# An antibody Fv against an Rv0623-like transcription factor

An arginine near the N-terminus marks this site on an Rv0623-like transcription factor from Rhodobacterales. Beside it lies a helical surface of methionines and leucines, edged with charged residues. All structures and binding changes here are model predictions, not observations.

Target: MVKDPRLVPMIEELEQAAMACAPEAREEVRKRLHSMIAQLRAEGHPVPQRLRDVDEMLTDASVEDRFDNMPL

Starting Fv: VH: QVQLQESGPGLVKPSETLSLTCTVSGSSIDNPFWHWVRQPPGKGLEGLGVIYLLGSALYNSALMSRVTISKDNSKSQVSLKMSSLTAADTAVYYCARDNLKGGMQVWGQGTTVTVSS VL: DIQMTQSPSSLSASLGDRVTISCSASQGIDKYLNWYQQKPDGTVKLLIYYASKLASGVPSRFSGSGSGTDYTLTISSLQPEDIATYYCQQSYSSAYTFGGGTKLEIK

Predicted starting complex, target first:
Amino acid sequence: MVKDPRLVPMIEELEQAAMACAPEAREEVRKRLHSMIAQLRAEGHPVPQRLRDVDEMLTDASVEDRFDNMPL
Amino acid sequence: QVQLQESGPGLVKPSETLSLTCTVSGSSIDNPFWHWVRQPPGKGLEGLGVIYLLGSALYNSALMSRVTISKDNSKSQVSLKMSSLTAADTAVYYCARDNLKGGMQVWGQGTTVTVSS
Amino acid sequence: DIQMTQSPSSLSASLGDRVTISCSASQGIDKYLNWYQQKPDGTVKLLIYYASKLASGVPSRFSGSGSGTDYTLTISSLQPEDIATYYCQQSYSSAYTFGGGTKLEIK
């Protein structure tokens, strides 16, 4: 649940990037998201669930990309 | 220490396009919120827009057809373009950094733009 | 956009006075309200964020309060360096609209 309306447009841009970005761009989006989450935690700000969901989505996609490239 | 410095032409003719640059030093430009704010002579502060982490921007609804905010991570710059200038666009223009705590905590010195024939 | 109405537009007070500045929003903004100080040289500084939280390095004589549509900035004992124009700003919705400002002078 996102209580801070200031974060909503940024969360939306991150959600759209996570769904649409090519595998080669995905790692850069992950790095920026992780930096954002670290800043929230350092400030004592709660990390909105929508941001954690995007982080999980990007992490899962990155793991899937590595396994999909592995021969059987 | 974070420092913001606006730069631009100073004097611009009506109907032309204003281009301003905010150069950021002492911090990464990967901060989530960057603002442009202006102040016409003798008047109050007016927000122009905000740019977010990945480059999406939201604008003041009265100006959104004429304003574009962008950033260039490799140059540590946030930019403002405003088209179709009139004398009403004469103002001091500020850039500001807004962090995740809230509020615009770091401001530039401002740059004066005069729109005159 | 959310309209921010600030009052008074100007104010004269004596050193040591308690000063109160009001800010009203055209709709509820759930405490997403900041206060800024602009010195006569044009320098702008954040004083208060989230209606009542003091920004780093700001003297404790400054305080903010309010909820819903109505917010106040208070200076408990006016000092000479408090000569400035004060702006409220909502950060609830895009554009982050400012109030019209309150110019504070010392009698």

Binder residues carry H: (heavy chain) or L: (light chain), and target residues have no prefix. Numbering is sequential along each chain. Each mutant is made from, and compared with, the best design so far.

## The hydrophobic surface and Arg6

The first mutant combines H:tyrosine 52 to lysine, H:glycine 55 to isoleucine and H:leucine 100 to arginine, and its predicted binding is far weaker. H:Tyr52 normally rests on Pro9 and Met10, and H:Leu100 on Met36, Gln39 and Leu40. No reliable complex emerges, plausibly because charges suit these largely nonpolar patches poorly.

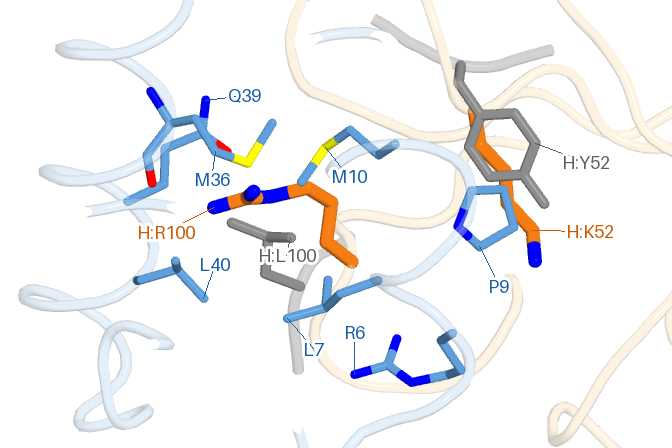
H:Arg100 and H:Lys52 are overlaid on the earlier pose near Met10 and Leu40, with old side chains gray, new ones orange and target residues blue throughout. Here and below, any dashes link polar atoms that lie close in one sampled model; the text follows the consensus of the predictions, so the two can differ.

With H:phenylalanine 33 to aspartate, H:glycine 102 to isoleucine and L:serine 91 to glycine, the design scores far below the start. All three original residues lie near Arg6, and the phenylalanine also covers Leu7 and Met10. The pose becomes uncertain, but losing that ring may uncover hydrophobic surface.

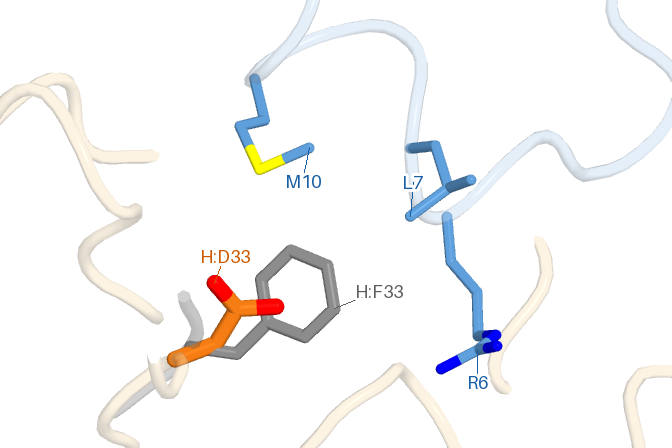
H:Asp33 is overlaid on the earlier pose beside Arg6, Leu7 and Met10.

Pairing H:leucine 100 to serine with L:tyrosine 32 to serine makes binding much less likely, by the model, which cannot settle on a pose. Serine is probably too short to replace either the leucine against Met36 and Leu40 or the ring against Asp4 and Pro5.

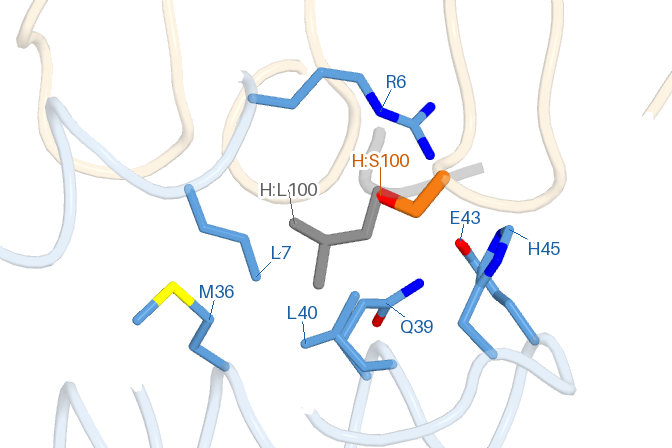
H:Ser100 is shown with Arg6, Met36, Gln39 and Leu40.

Predicted binding is far weaker with H:aspartate 98 to glycine and L:serine 91 to methionine. The mutant has no dependable pose, and losing the carboxylate that forms a salt bridge with Arg6 is a likely contributor.

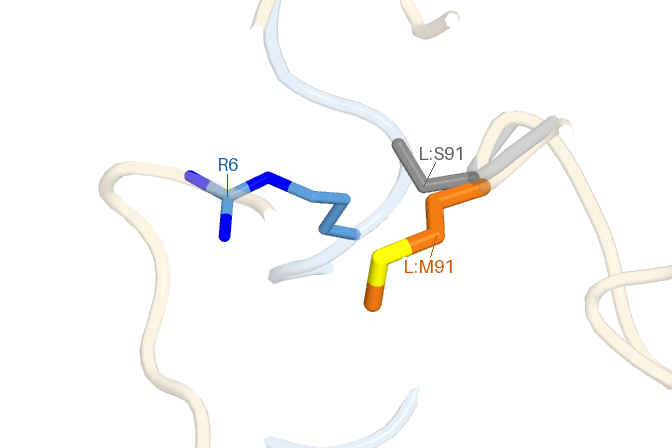
L:Met91 is overlaid on the earlier pose next to Arg6.

## CDR-H2 and the light-chain rim

H:tyrosine 52 to tryptophan with H:glycine 55 to glutamate scores far below the start and leaves the binder's placement unclear. The larger ring may fit poorly over Pro9 and Met10, while the new acid could repel Glu13, which the glycine grazes.

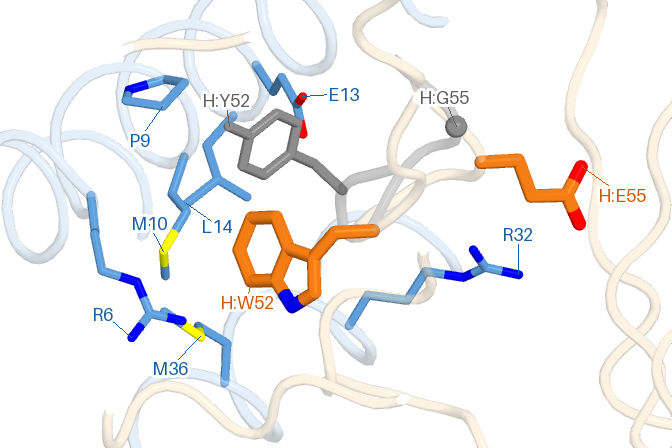
H:Trp52 and H:Glu55 are shown with Pro9, Met10 and Glu13.

The mutant carrying H:leucine 58 to proline and L:tyrosine 96 to aspartate is much less likely to bind, by the model. The leucine originally meets Pro9, and the tyrosine just brushes Arg6. No trustworthy pose shows what happens, though proline could distort the strand leaving CDR-H2.

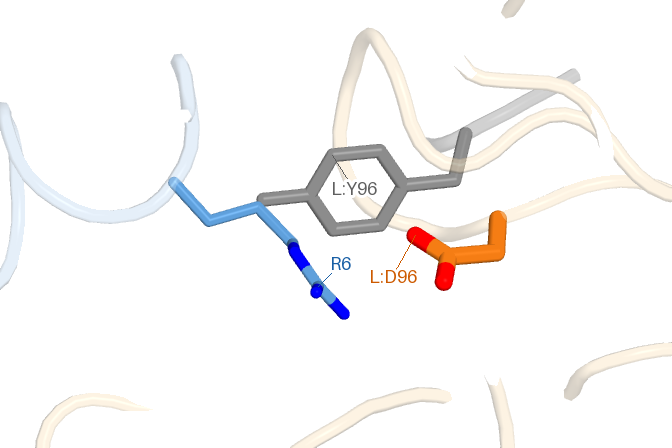
L:Asp96 is shown with Arg6.

For H:tyrosine 52 to proline plus L:tyrosine 32 to phenylalanine, predicted binding is far weaker and the pose unresolved. One substitution removes the ring over Pro9 and Met10, and the other removes a hydroxyl that can hydrogen-bond to the Lys3 backbone. Either might matter.

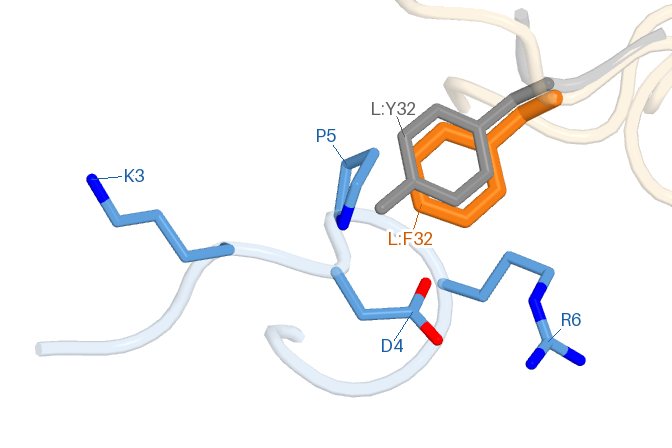
L:Phe32 is overlaid on the earlier pose beside Lys3, Asp4 and Pro5.

Combining H:phenylalanine 33 to serine, H:leucine 54 to isoleucine and H:glycine 55 to serine scores far below the start, without a credible complex. Besides losing the ring over Leu7 and Met10, the mutant alters a turn whose backbone binds Glu13. Beta-branching or the loss of glycine could strain that turn.

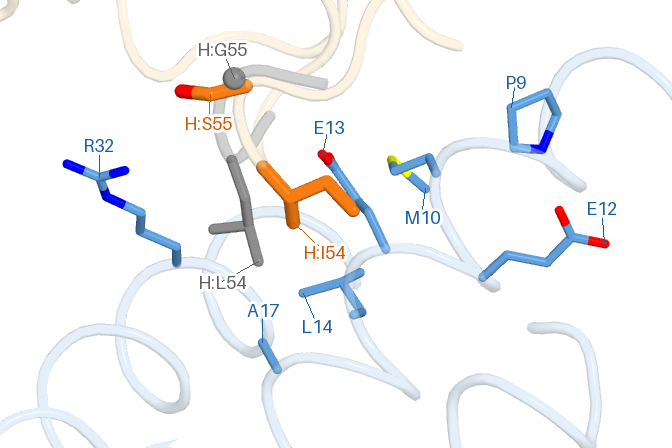
H:Ile54 and H:Ser55 are overlaid on the earlier pose near Glu13, Leu14 and Arg32.

## CDR-H3 and its neighbours

H:leucine 53 to glutamine, H:glycine 55 to aspartate and H:leucine 100 to threonine together give far weaker predicted binding. H:Gln53 gains hydrogen bonds to Arg32 but loses Met10, and H:Thr100 bonds to Glu43 but leaves Met36 and Gln39. H:Asp55 only skims Glu13. The polar gains apparently do not repay the lost packing.

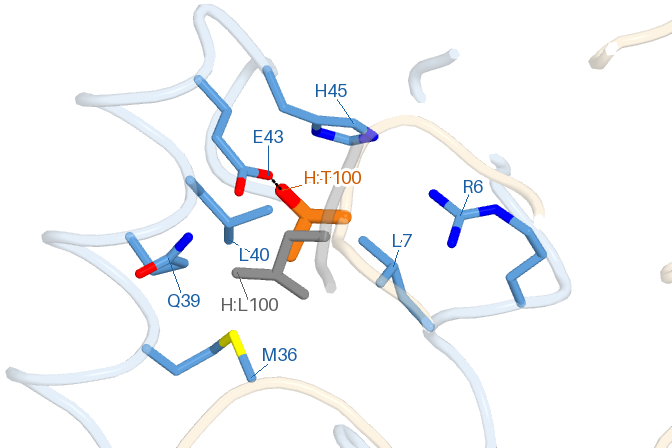
H:Thr100 is shown with Met36, Gln39, Leu40 and Glu43.

By the model, H:leucine 100 to asparagine, H:glycine 102 to phenylalanine and L:tyrosine 92 to phenylalanine make binding much less likely. The pose is unreliable. Asparagine presumably suits Met36 and Leu40 poorly, and a ring replacing glycine may crowd Arg6. L:Phe92 at least keeps a ring where the tyrosine meets Pro5.

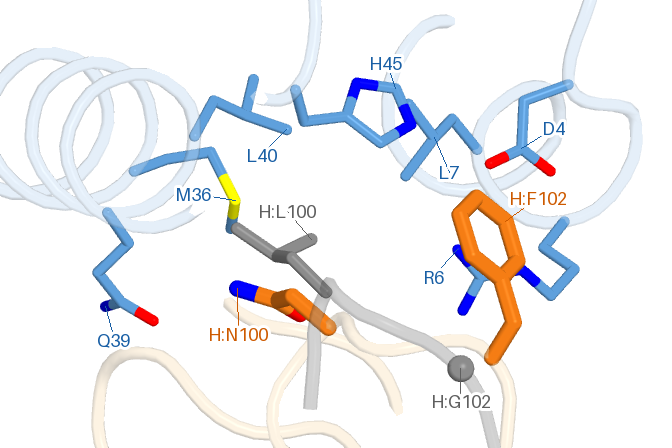
H:Asn100 and H:Phe102 are overlaid on the earlier pose near Arg6, Met36 and Leu40.

## Around Glu13 and Arg6

H:serine 56 to histidine with L:serine 91 to glutamate scores above the start and becomes the best design so far. H:His56 keeps the backbone bond to Glu13 but lacks serine's side-chain bond. L:Glu91 still lies against Arg6 and adds a salt bridge, a plausible source of the gain, although neither substitution is tested alone.

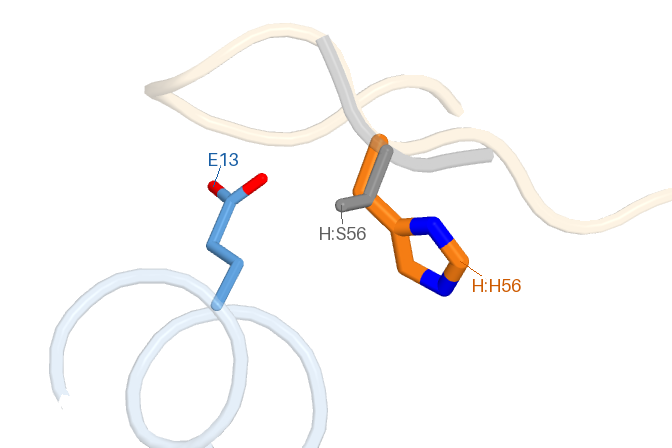
H:His56 is shown beside Glu13.

Adding H:asparagine 31 to glutamine and H:glycine 102 to alanine makes predicted binding stronger, and both are carried forward. Their own slight contacts, H:Gln31 with Met36, Gln39 and Leu40 and H:Ala102 with Arg6, explain little. A wider shift may be responsible: H:Pro32 gains Met10 and Leu40, and H:Arg97 pairs with Glu43, while H:Leu53 and H:Leu54 leave Arg32.

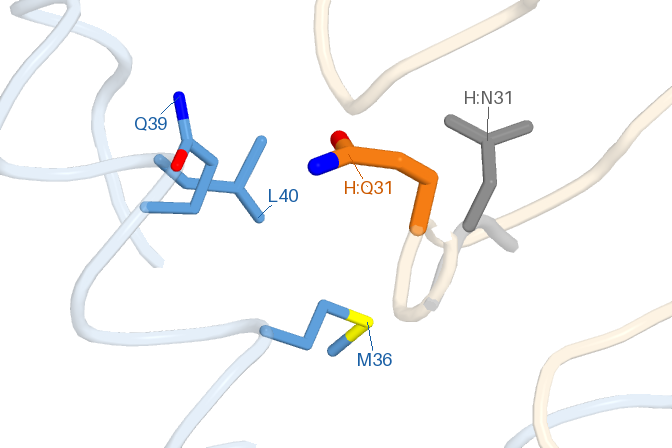
H:Gln31 is shown with Met36, Gln39 and Leu40.

## CDR-H1 and the helical face

The mutant with H:aspartate 30 to glutamine, H:phenylalanine 33 to tryptophan and H:histidine 56 to threonine scores far below the best design so far. H:Gln30 bonds to Arg32 but gives up Ser35 and Met36, and H:Pro32 slips off Met10 and Leu40. H:Trp33 still meets Arg6 and Leu7, and H:Thr56 adds a bond to Glu13, so the cost seems to lie in how CDR-H1 sits.

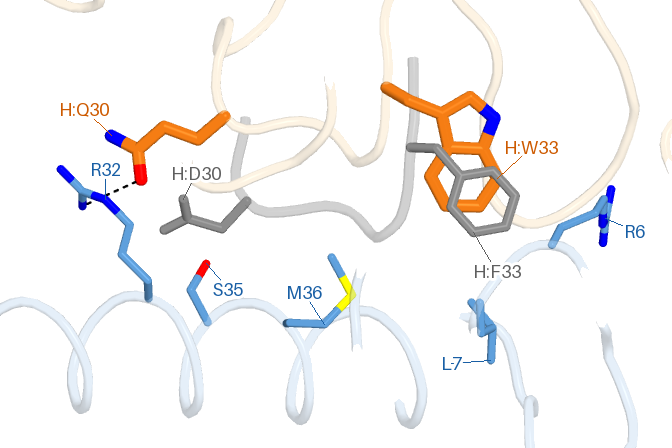
H:Gln30 and H:Trp33 are shown with Arg6, Leu7, Arg32, Ser35 and Met36.

H:histidine 56 to threonine, H:asparagine 99 to glycine and L:serine 94 to proline make binding more likely, by the model, and all are kept. H:Thr56 again adds its bond to Glu13. H:Gly99 gives up His45 but retains the backbone bond to Arg6, and L:Pro94 makes no lasting contact. H:Pro32 trades Leu40 for Leu7, H:Leu53 regains Arg32, and H:Arg97 releases Glu43. Since H:Thr56 also appears in the previous mutant, it cannot ensure a gain by itself.

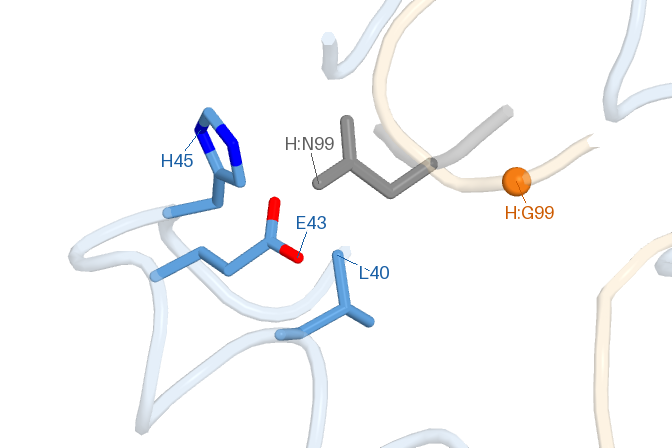
H:Gly99 is shown with Leu40, Glu43 and His45.

## The heavy-chain loop tips

Predicted binding is far weaker after H:leucine 54 to asparagine and H:threonine 56 to serine, and no firm pose remains. Serine already bonds to Glu13 in the starting design, so the likelier cause is the loss of leucine against Leu14 and Arg32.

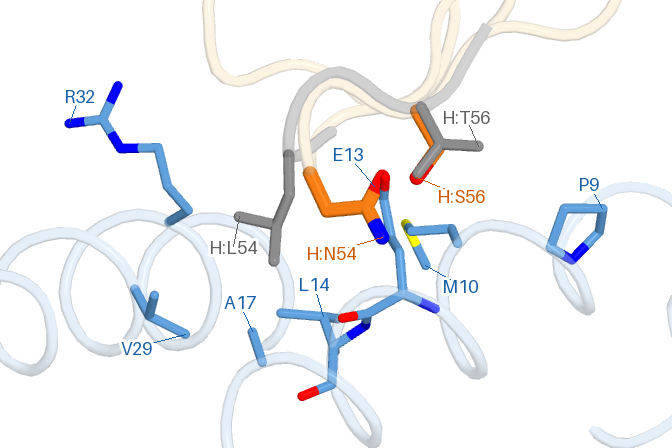
H:Asn54 and H:Ser56 are overlaid on the earlier pose near Glu13, Leu14 and Arg32.

With H:proline 32 to tryptophan, H:leucine 54 to methionine and H:leucine 100 to tryptophan, the mutant scores far below the best design so far. H:Met54 preserves the leucine's contacts. H:Trp100 spreads onto Leu7, Met10 and Met36, the surface H:Pro32 otherwise covers, while H:Trp32 makes no steady contact and H:Asp30 loses Ser35 and Gln39. The added bulk seems to displace CDR-H1.

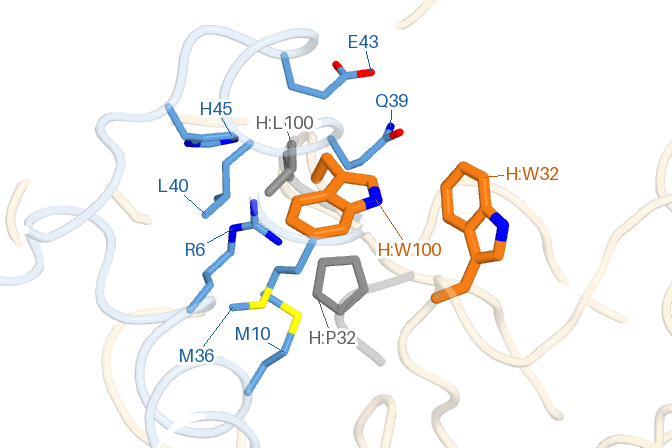
H:Trp100 and H:Trp32 are shown with Met10, Met36, Gln39 and Leu40.

H:aspartate 98 to leucine with H:alanine 102 to aspartate gives weaker predicted binding. H:Leu98 loses the salt bridge to Arg6, and H:Asp102 leaves that arginine and only grazes Gly44. H:Asp30 also loses Ser35 and Gln39. L:Glu91 regains its salt bridge with Arg6, but apparently cannot compensate.

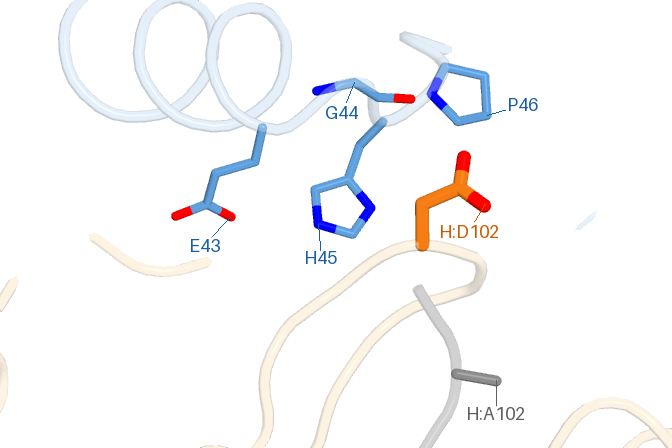
H:Asp102 is shown near Glu43, Gly44 and His45, with the old binder overlaid on the new pose.

## What the site favors

The best design overall carries H:Gln31, H:Thr56, H:Gly99, H:Ala102, L:Glu91 and L:Pro94. It scores far above the start, with a confidently predicted interface.

Final Fv: VH: QVQLQESGPGLVKPSETLSLTCTVSGSSIDQPFWHWVRQPPGKGLEGLGVIYLLGTALYNSALMSRVTISKDNSKSQVSLKMSSLTAADTAVYYCARDGLKAGMQVWGQGTTVTVSS VL: DIQMTQSPSSLSASLGDRVTISCSASQGIDKYLNWYQQKPDGTVKLLIYYASKLASGVPSRFSGSGSGTDYTLTISSLQPEDIATYYCQQEYSPAYTFGGGTKLEIK

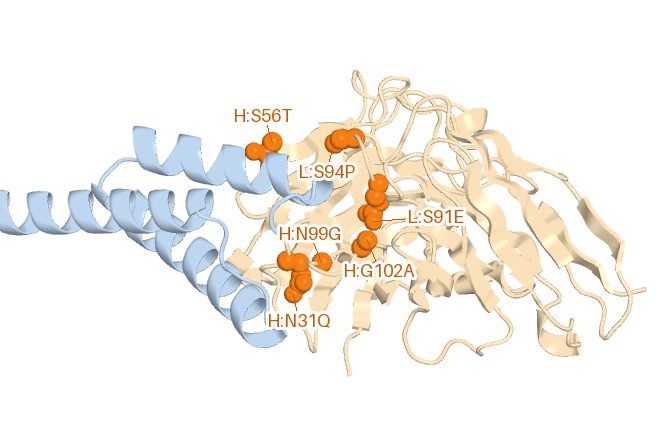
The final complex shows the target in pale blue, the binder in pale orange and the changed side chains as orange spheres.

The predictions favor enclosing Arg6 with a salt bridge from H:Asp98, backbone bonds from H:Gly99 and H:Leu100, and packing from H:Phe33 and a small H:Ala102. L:Glu91 sits against the arginine too, although its salt bridge comes and goes.

The nonpolar surface is best matched by H:Pro32, H:Tyr52 and H:Leu53 around Met10, H:Leu54 at Leu14, H:Leu58 at Pro9 and H:Leu100 at Leu40, with L:Tyr32 and L:Tyr92 over Pro5. At the edges, the model favors H:Asp30 beside Arg32 and Ser35, and a CDR-H2 turn that keeps H:Gly55 and binds Glu13 through its backbone and a hydroxyl.

The predictions argue against polar or charged replacements for the hydrophobic residues, tryptophans in their place, bulk at H:102 and removal of H:Asp98. Every mutant changes several residues at once, so these preferences are inferences from combinations.